# Nanobody mutants against a G39P N-terminal domain-containing protein

The target was the replicative helicase inhibitor G39P N-terminal domain-containing protein from Pseudomonadota.

Target sequence: MSQYRNELLRNAERITRLHQRINETFPFRGENNEKLKEWEEACRTFHQEYDKLAFPGGLEGAYERILDGDTDAMEAAICFLECRPYFFRSGYMFKDILRIANRAPLTPDQRTRYQKVRSAFEAYKASRTATE

Starting nanobody, numbered sequentially along the chain: EVQLVESGGGLVQPGRSLTLSCAASGFTSSITIMTWYRQAPGKQRELVAFIYFVGTNYADSVKGRFTISRDNAKNSIYLQMNSLRPEDTALYYCAALRGGSSPGSFARFYWGQGTQVTVSS

Predicted complex (target, then binder):
């Protein structure tokens, strides 16, 4: 349980640092060949690592694993929803996983945790729309 | 930008308590994860506790002794540290993970400068 939460935090930090490095090197990429290579390396590293960092066990095929009842994928999905980590494109992932996990064969404990997240997310949305 | 300011560190005897505070200012509405880290001299920085969208998490070494909490009205988190031990001596850092206002927006990590906790006889 805490294994996935710590992993999600560490991986969100890593993705965010990698993406920030792309942004830092981008303005200088035209100055000389060394600066161009720094930017290219930043981009390559981000793309090489993103899939394995974005979701425990890798983002490729994750939604199928959750729906199919993979024990590790279901627990990782619930932890993802509880943590709601922010990183590049994680907002799309949160909404997708919220939908997919509802249809997954969750255990009673996971279902209870899912409903708590769903209630918190509905309250969060209501508070934002209520300000207008 | 988000600014994080820690406070509440100090010198205390073993077995005593301290409360650390981390006040966040700036564009704080998109913060879902706030974290306490610590780093002792000559050691790697380690996770102590974090508070996330629905819940909290603790390092095994502090479970039952430390409690993280949040006061949204003050944009602050706290670390209540009870039963302090010499091995809790470290510089304690607050960190925040801030998302953007939309799903495609950039996330950013912010760090405080730290507050020193020293536990000794």
């Amino acid at each position: 349980m805490s294994q996935y939460r710590n992993e999600l935090l560490r991986n969100a930090e890593r993705i965010t640092r990698l993406h920030q490095r792309i942004n830092e090197t981008f303005p200088f990429r035209g100055e000389n060949n060394e600066k161009l290579k720094e930017w290219e390396e930043a981009c390559r590293t981000f793309h090489q690592e993103y899939d394995k960092l974005a979701f425990p066990g890798g983002l490729e095929g994750a939604y199928e694993r959750i729906l199919d009842g993979d024990t590790d994928a279901m627990e990782a999905a619930i932890c993802f929803l509880e943590c709601r980590p922010y990183f590049f494109r994680s907002g799309y992932m949160f909404k997708d996983i919220l939908r997919i996990a509802n249809r997954a064969p969750l255990t009673p404990d996971q279902r209870t945790r899912y409903q708590k997240v769903r209630s918190a997310f509905e309250a969060y949305k209501a508070s934002r729309t209520a300000t207008e | 930008e988000v600014q994080l300011v820690e406070s509440g560190g100090g010198l205390v005897q073993p077995g005593r308590s301290l409360t650390l505070s981390c006040a966040a200012s700036g564009f704080t509405s998109s913060i879902t994860i706030m974290t306490w880290y610590r780093q002792a001299p000559g050691k790697q920085r380690e996770l102590v506790a974090f508070i996330y969208f629905v819940g909290t998490n603790y390092a095994d070494s502090v479970k039952g002794r430390f409690t993280i909490s949040r006061d949204n009205a003050k944009n602050s988190i706290y670390l209540q540290m009870n039963s302090l031990r010499p091995e809790d001596t470290a510089l304690y850092y607050c960190a925040a993970l801030r998302g953007g206002s939309s799903p495609g927006s950039f996330a950013r990590f912010y760090w405080g400068q730290g507050t020193q906790v020293t536990v000794s006889s």

All structures, and each mutation's effect on binding, were computed rather than measured.

## Ile33→Phe

The CDR1 mutant Ile33→Phe scored below the starting design, which was the first baseline. Ile33 had rested against the target's Leu9, Cys83 and Pro85. With phenylalanine, the nanobody docked differently and the ring met the target's Trp39 and Cys43, suggesting that it was too bulky for the original hydrophobic patch.

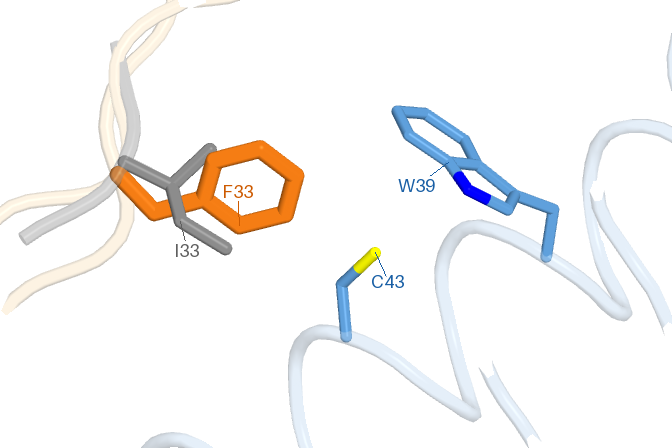
Ile33→Phe near target Trp39 and Cys43, with the old binder laid onto the new pose, the old side chain gray, the new one orange and target residues blue. These views use one predicted model apiece and draw its polar contacts as dashes; some don't hold up in repeat predictions, and the text doesn't count them.

## Tyr52→Arg

The predicted effect of Tyr52→Arg, in CDR2, was strongly negative. The tyrosine had hydrogen-bonded to the target's Arg5 and lain against Arg5, Glu82 and Cys83, whereas the mutant could not be placed reliably. Losing the ring and bringing a positive charge toward Arg5 may both have contributed.

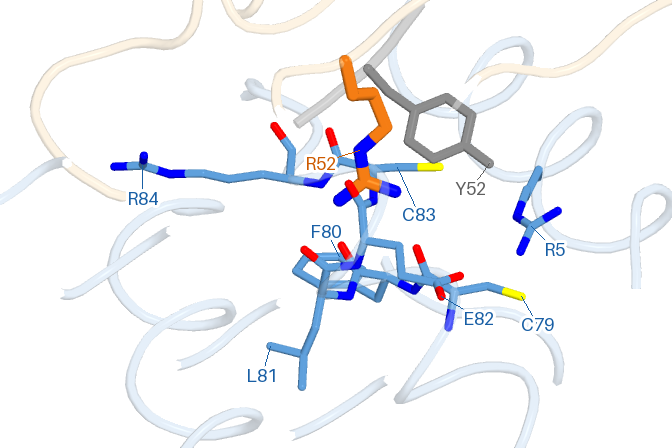
Tyr52→Arg laid onto the baseline pose, near target Arg5, Glu82 and Cys83.

## Leu97→Tyr

Leu97→Tyr, in CDR3, scored far below the baseline. Leucine had made a nonpolar contact with Tyr86 in a target loop, and no dependable binding arrangement emerged without it. The site probably lacked room for a longer, rigid ring with a polar tip.

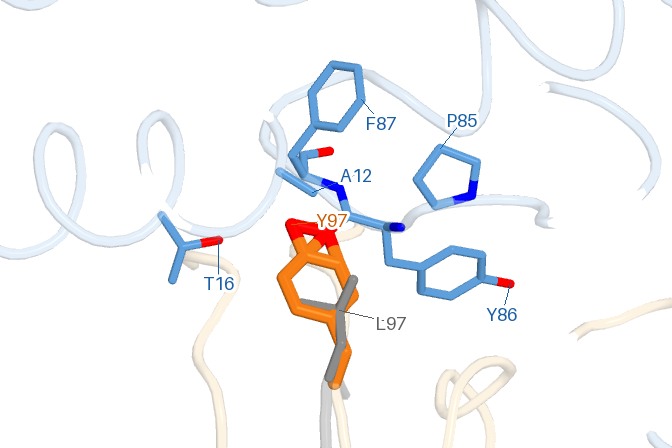
Leu97→Tyr beside target Ala12, Thr16 and Tyr86.

## Phe50→Asn + Val54→Thr

Together, the CDR2 mutations Phe50→Asn + Val54→Thr had a large negative predicted effect. Phe50 had covered the target's Arg5 and Leu9. Val54 had touched target Lys116 and Val117 while sharing a main-chain hydrogen bond with Glu82. The mutant's docking was uncertain. Both replacements added polarity at hydrophobic contacts, so either could have been responsible.

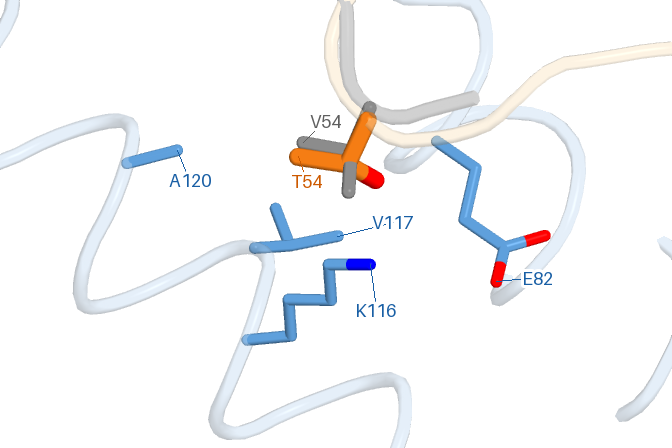
Val54→Thr with target Glu82, Lys116, Val117 and Ala120.

## Tyr52→Phe + Gly99→Ser

The mutant Tyr52→Phe + Gly99→Ser scored far below the baseline. It yielded no trustworthy complex. Phenylalanine kept the ring at position 52 but lacked the hydroxyl, the likely hydrogen-bonding partner of the target's Arg5. Gly99, in CDR3, had only grazed target Tyr86, but replacing a glycine can restrict a loop's shape, so the missing hydroxyl could not be singled out.

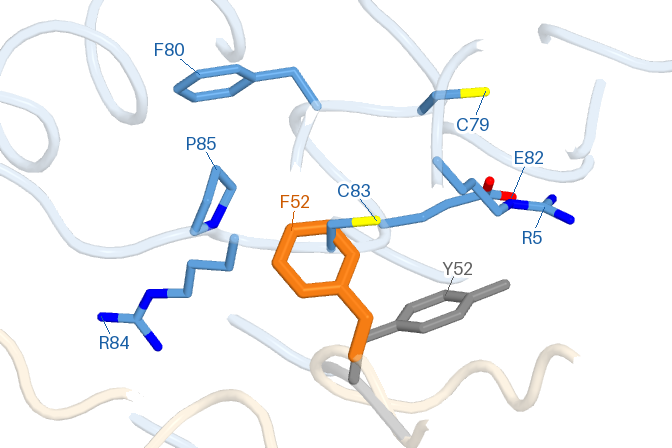
Tyr52→Phe laid onto the baseline pose, with target Arg5, Glu82 and Cys83.

## Phe50→Tyr + Phe106→Leu

For Phe50→Tyr + Phe106→Leu, the predicted effect was strongly negative. The first mutation added a hydroxyl to the ring that had faced the target's Arg5 and Leu9. The second removed a CDR3 ring that had met target His19 and Phe88. Burial of a polar group or loss of aromatic contact could explain the result, but the mutant's position was too uncertain to tell.

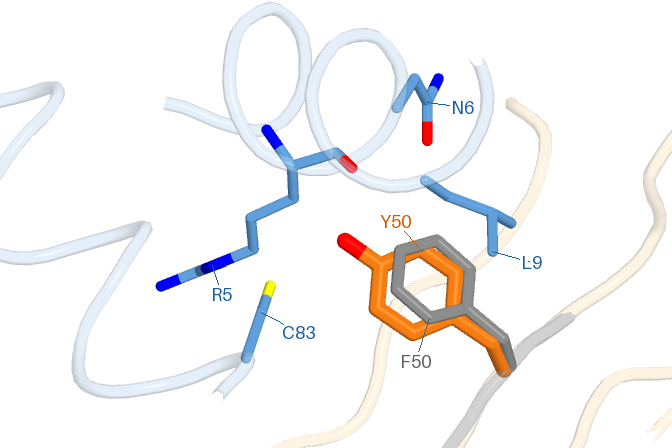
Phe50→Tyr laid onto the baseline pose, among target Arg5, Asn6, Leu9 and Cys83.

## Asn57→Asp

Asn57→Asp, in CDR2, scored above the starting design and became the baseline. Asparagine had hydrogen-bonded to the target's Asn6. Aspartate instead lay against target Met1 and Arg5 and formed a salt bridge with the arginine. Because the two side chains are nearly the same size, the complementary charge was the likely benefit.

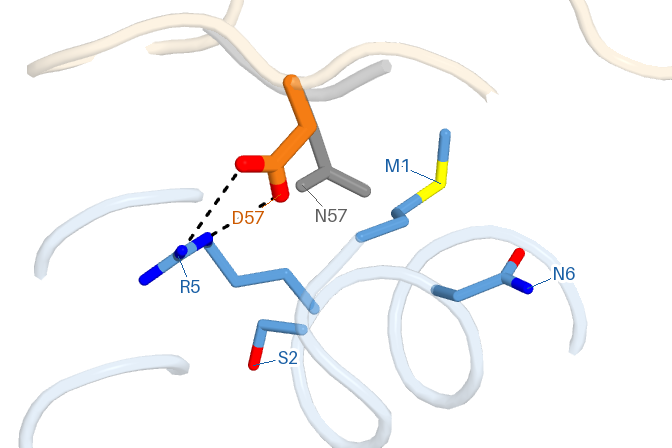
Asn57→Asp beside target Met1, Ser2, Arg5 and Asn6.

## Phe50→Ala + Gly99→Glu

Against the Asp57 baseline, Phe50→Ala + Gly99→Glu had a negative predicted effect. Phe50 had reached the target's Met1, Arg5 and Leu9, while alanine made no lasting contact. Nearby, the binder's Tyr52 lost its hydrogen bond to Arg5. Glu99 did gain hydrogen bonds to target Tyr86 and Tyr124, and binder Arg45 formed a salt bridge with target Glu13. These polar additions apparently could not repay the losses around the missing ring.

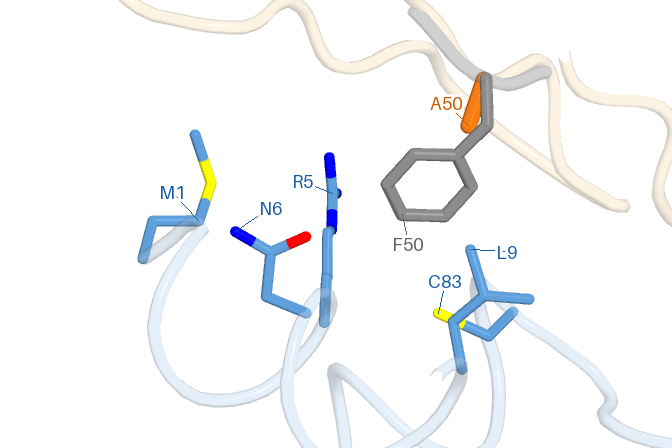
Phe50→Ala with target Met1, Arg5 and Leu9.

## Thr32→Gly + Asp57→Ser

Thr32→Gly + Asp57→Ser scored above the baseline, and both mutations were carried forward. In CDR1, Thr32 had hydrogen-bonded to the backbone of target Arg84 and leaned on Tyr86, which glycine merely brushed. Ser57 gave up the salt bridge and scarcely reached target Arg5.

Elsewhere, the binder's Leu47 and Phe50 gained contact with target Asn6, and its Leu97 with target Ala12. Smaller side chains may have let the nanobody settle more closely against that helix, although neither mutation's share was isolated.

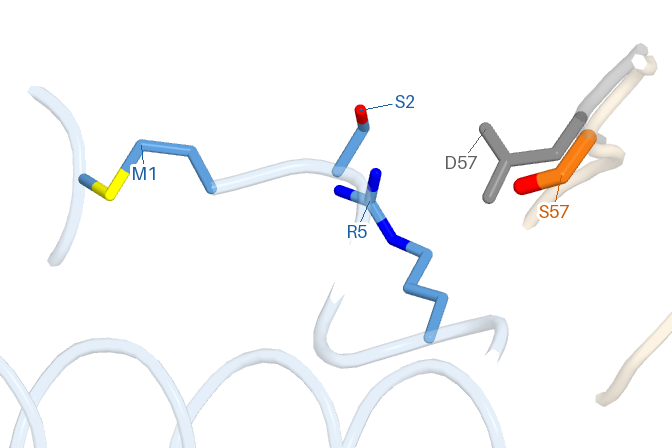
Asp57→Ser near target Met1, Ser2 and Arg5.

## Arg98→Val

The predicted effect of Arg98→Val, in CDR3, was positive, and this mutant became the baseline. Both side chains made only glancing contact with the target's Tyr86, so local contacts did not explain the gain. The binder's Phe53 newly reached target Tyr124, hinting at an indirect effect, perhaps through the shape of CDR3.

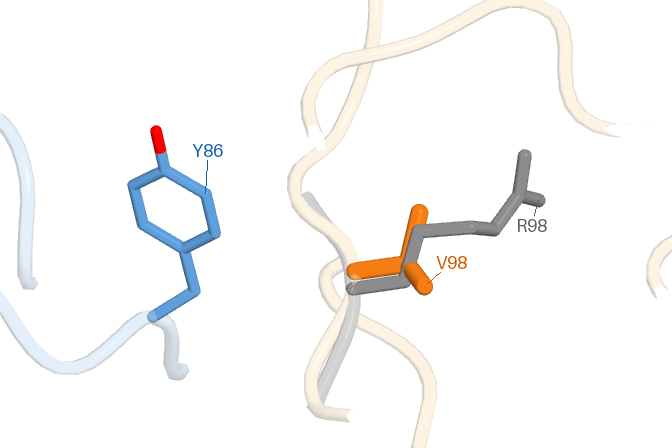
Arg98→Val beside target Tyr86.

## Leu97→Ile

Leu97→Ile scored about level with the baseline and was not kept. Leu97 now sat against the target's Ala12, Glu13 and Thr16, and isoleucine exchanged the Thr16 contact for one with Tyr86. The binder also gained a hydrogen bond from the Gly100 backbone to target Ser90, and its Ser101 touched Tyr86, without net benefit. An aliphatic side chain of this size seemed acceptable with either branching pattern.

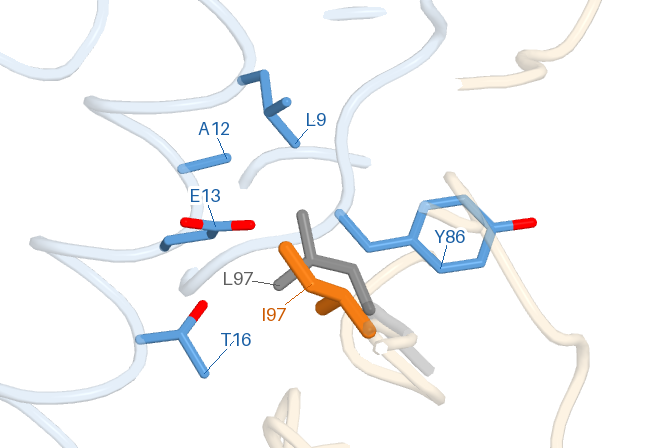
Leu97→Ile among target Ala12, Glu13, Thr16 and Tyr86.

## Phe50→Trp + Tyr52→Ala

The pair Phe50→Trp + Tyr52→Ala scored below the baseline. Tryptophan retained contact with the target's Arg5 and Leu9, reached Cys83 and hydrogen-bonded to Asn6. Ala52 touched only Cys83, losing the tyrosine's hold on target Arg5 and Glu82, although binder Ser57 picked up a hydrogen bond to Arg5. Enlarging one ring apparently did not make up for removing its neighbor, and might have carried its own cost.

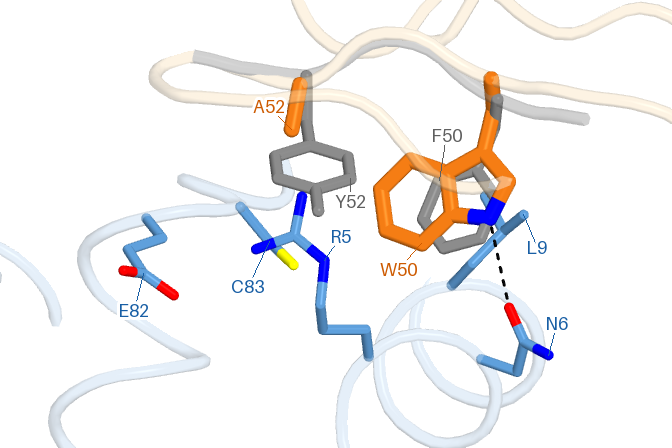
Phe50→Trp + Tyr52→Ala with target Arg5, Asn6, Leu9, Glu82 and Cys83.

## Ser30→Gly + Gly99→Leu

The predicted effect of Ser30→Gly + Gly99→Leu was roughly neutral, leaving the baseline unchanged. Ser30, in CDR1, had touched and hydrogen-bonded to the target's Tyr86, whereas glycine only skimmed Tyr86 and Arg128. Leu99 made fuller contact with Tyr86 than Gly99 had. A loss and a gain at the same ring may have cancelled, or both may have mattered little.

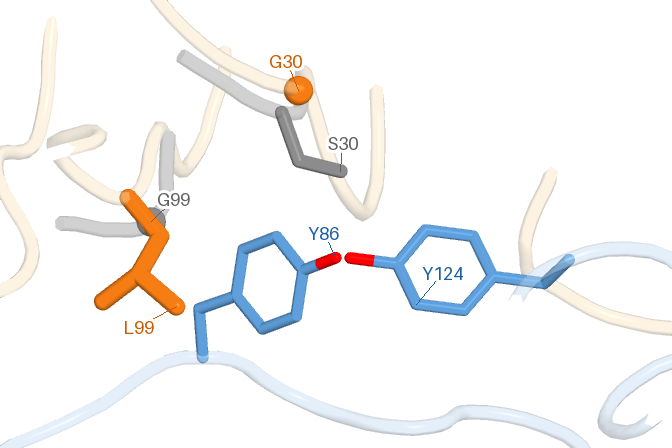
Ser30→Gly + Gly99→Leu near target Tyr86 and Tyr124.

## Ser30→Ile + Tyr52→Lys

With Ser30→Ile + Tyr52→Lys, the nanobody scored far below the baseline. Ile30 lost the hydrogen bond to target Tyr86 and found no stable partner. Lys52 still touched the target's Arg5 and Cys83, but put a positive charge close to the arginine where tyrosine had offered a hydrogen bond. Binder Phe50 and Leu97 also lost contact with target Asn6 and Glu13, respectively. Repulsion was a plausible contributor, consistent with Tyr52→Arg.

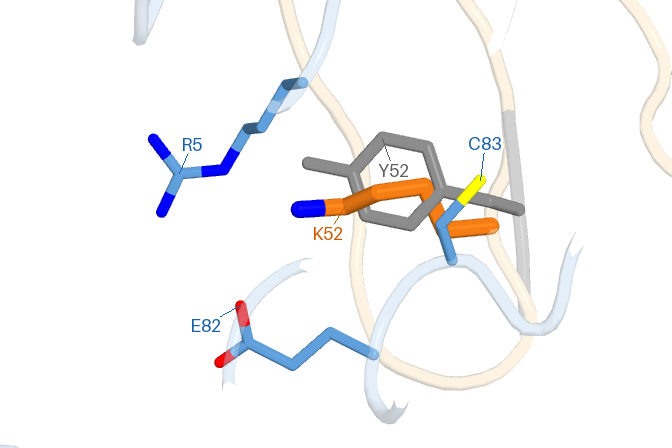
Tyr52→Lys beside target Arg5, Glu82 and Cys83.

## Gly32→Asn

Gly32→Asn had a negative predicted effect. Where glycine had hardly met the target, asparagine lay against Arg84 and Tyr86 and hydrogen-bonded to both, reaching Arg84 at its backbone. Meanwhile, binder Leu97 traded target Glu13 for Tyr86. A side chain here may have drawn the nanobody toward the target's loop at the helix's expense, which would also fit the earlier result with threonine removed.

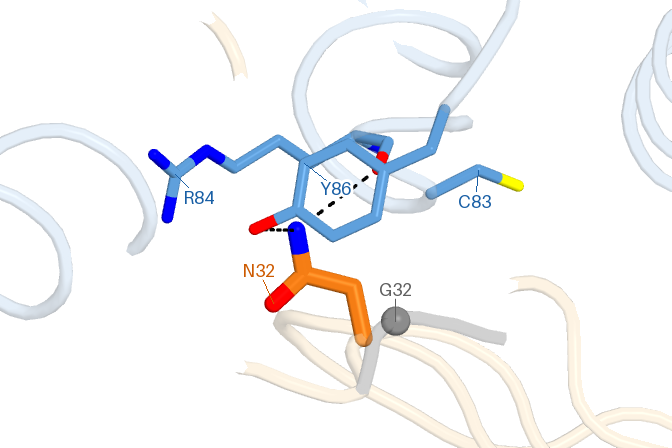
Gly32→Asn with target Cys83, Arg84 and Tyr86.

## Phe50→Trp

On its own, Phe50→Trp scored below the baseline. The larger ring again kept the target's Arg5 and Leu9, adding contact with Cys83 and a hydrogen bond to Asn6. Binder Leu97 once more shifted from target Glu13 to Tyr86, so the extra bulk may have disturbed the wider fit.

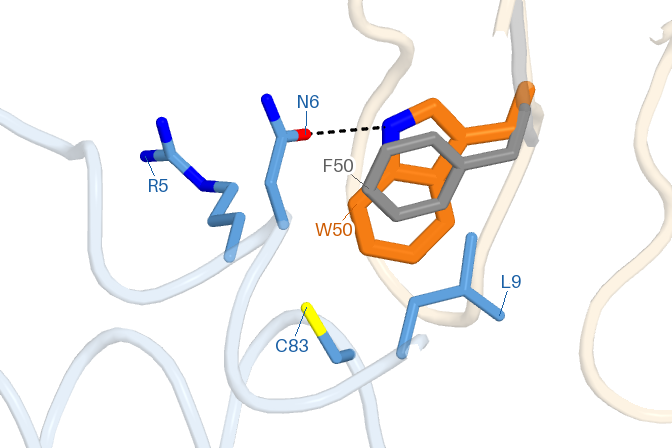
Phe50→Trp among target Arg5, Asn6, Leu9 and Cys83.

## Phe53→Trp + Val54→Gly

In CDR2, Phe53→Trp + Val54→Gly had a strongly negative predicted effect. Both original residues had formed main-chain hydrogen bonds with the target's Glu82. Phe53 had nestled among target Arg84, Val117, Ala120, Phe121 and Tyr124, with Val54 also against Val117. The mutant had no reliably modelled placement. Tryptophan may have overfilled the pocket, or glycine may have loosened the backbone that paired with Glu82.

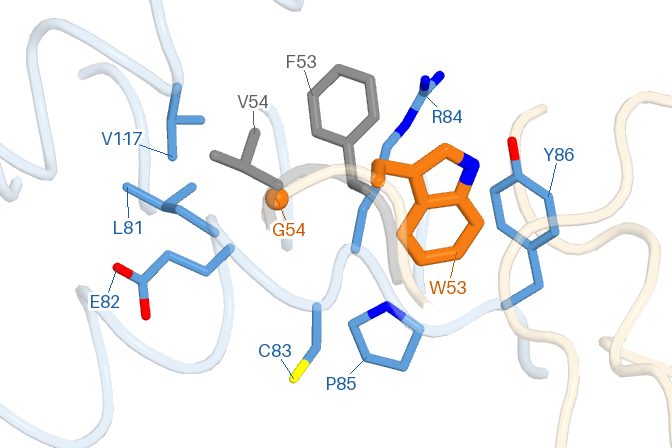
Phe53→Trp + Val54→Gly laid onto the baseline pose, near target Glu82, Arg84 and Val117.

## Thr32→Gly + Asn57→Ser + Arg98→Val

The best design overall carried these three changes from the start. It scored far above the starting nanobody, and its interface was predicted with confidence.

Final sequence: EVQLVESGGGLVQPGRSLTLSCAASGFTSSIGIMTWYRQAPGKQRELVAFIYFVGTSYADSVKGRFTISRDNAKNSIYLQMNSLRPEDTALYYCAALVGGSSPGSFARFYWGQGTQVTVSS

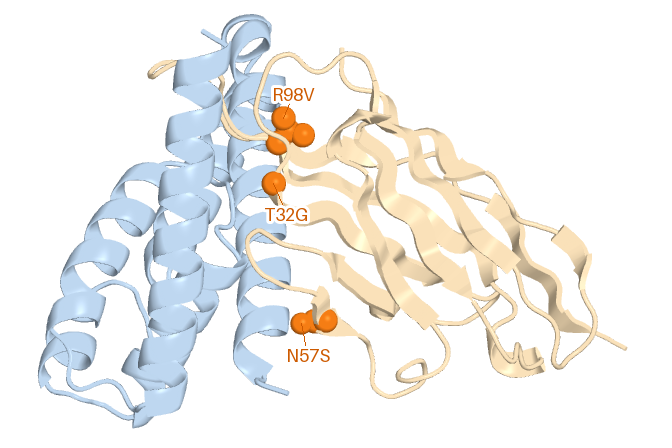
The final complex, with the target pale blue, the binder pale orange and the side chains that differ from the start as orange spheres.

## What this target wants from a binder

The predictions favored an aromatic CDR2: Phe50 against the target's Arg5, Asn6 and Leu9, Tyr52 hydrogen-bonded to Arg5, and Phe53 in the largely hydrophobic pocket around Val117 and Phe121. The backbones of Phe53 and Val54 paired with target Glu82. Medium-sized aliphatic residues suited two other binder positions, with isoleucine at 33 and leucine or isoleucine at 97.

In the final model, binder Tyr37 and Phe109 met target Glu13, while binder Phe106 and Ala107 covered the target's aromatic loop from Tyr86 to Phe88. None of these was varied alone.

At the margins, the predictions preferred glycine at 32 and valine at 98. At 57, aspartate scored above asparagine, and serine did better still when paired with Gly32.

The predictions argued against positive charge at 52, rings at 33 or 97, and tryptophan at 50. Every mutant that replaced Phe50 or Tyr52 scored below its baseline. Added hydrogen bonds did not reliably improve predicted binding, and preserving the fit of these central side chains appeared to matter more.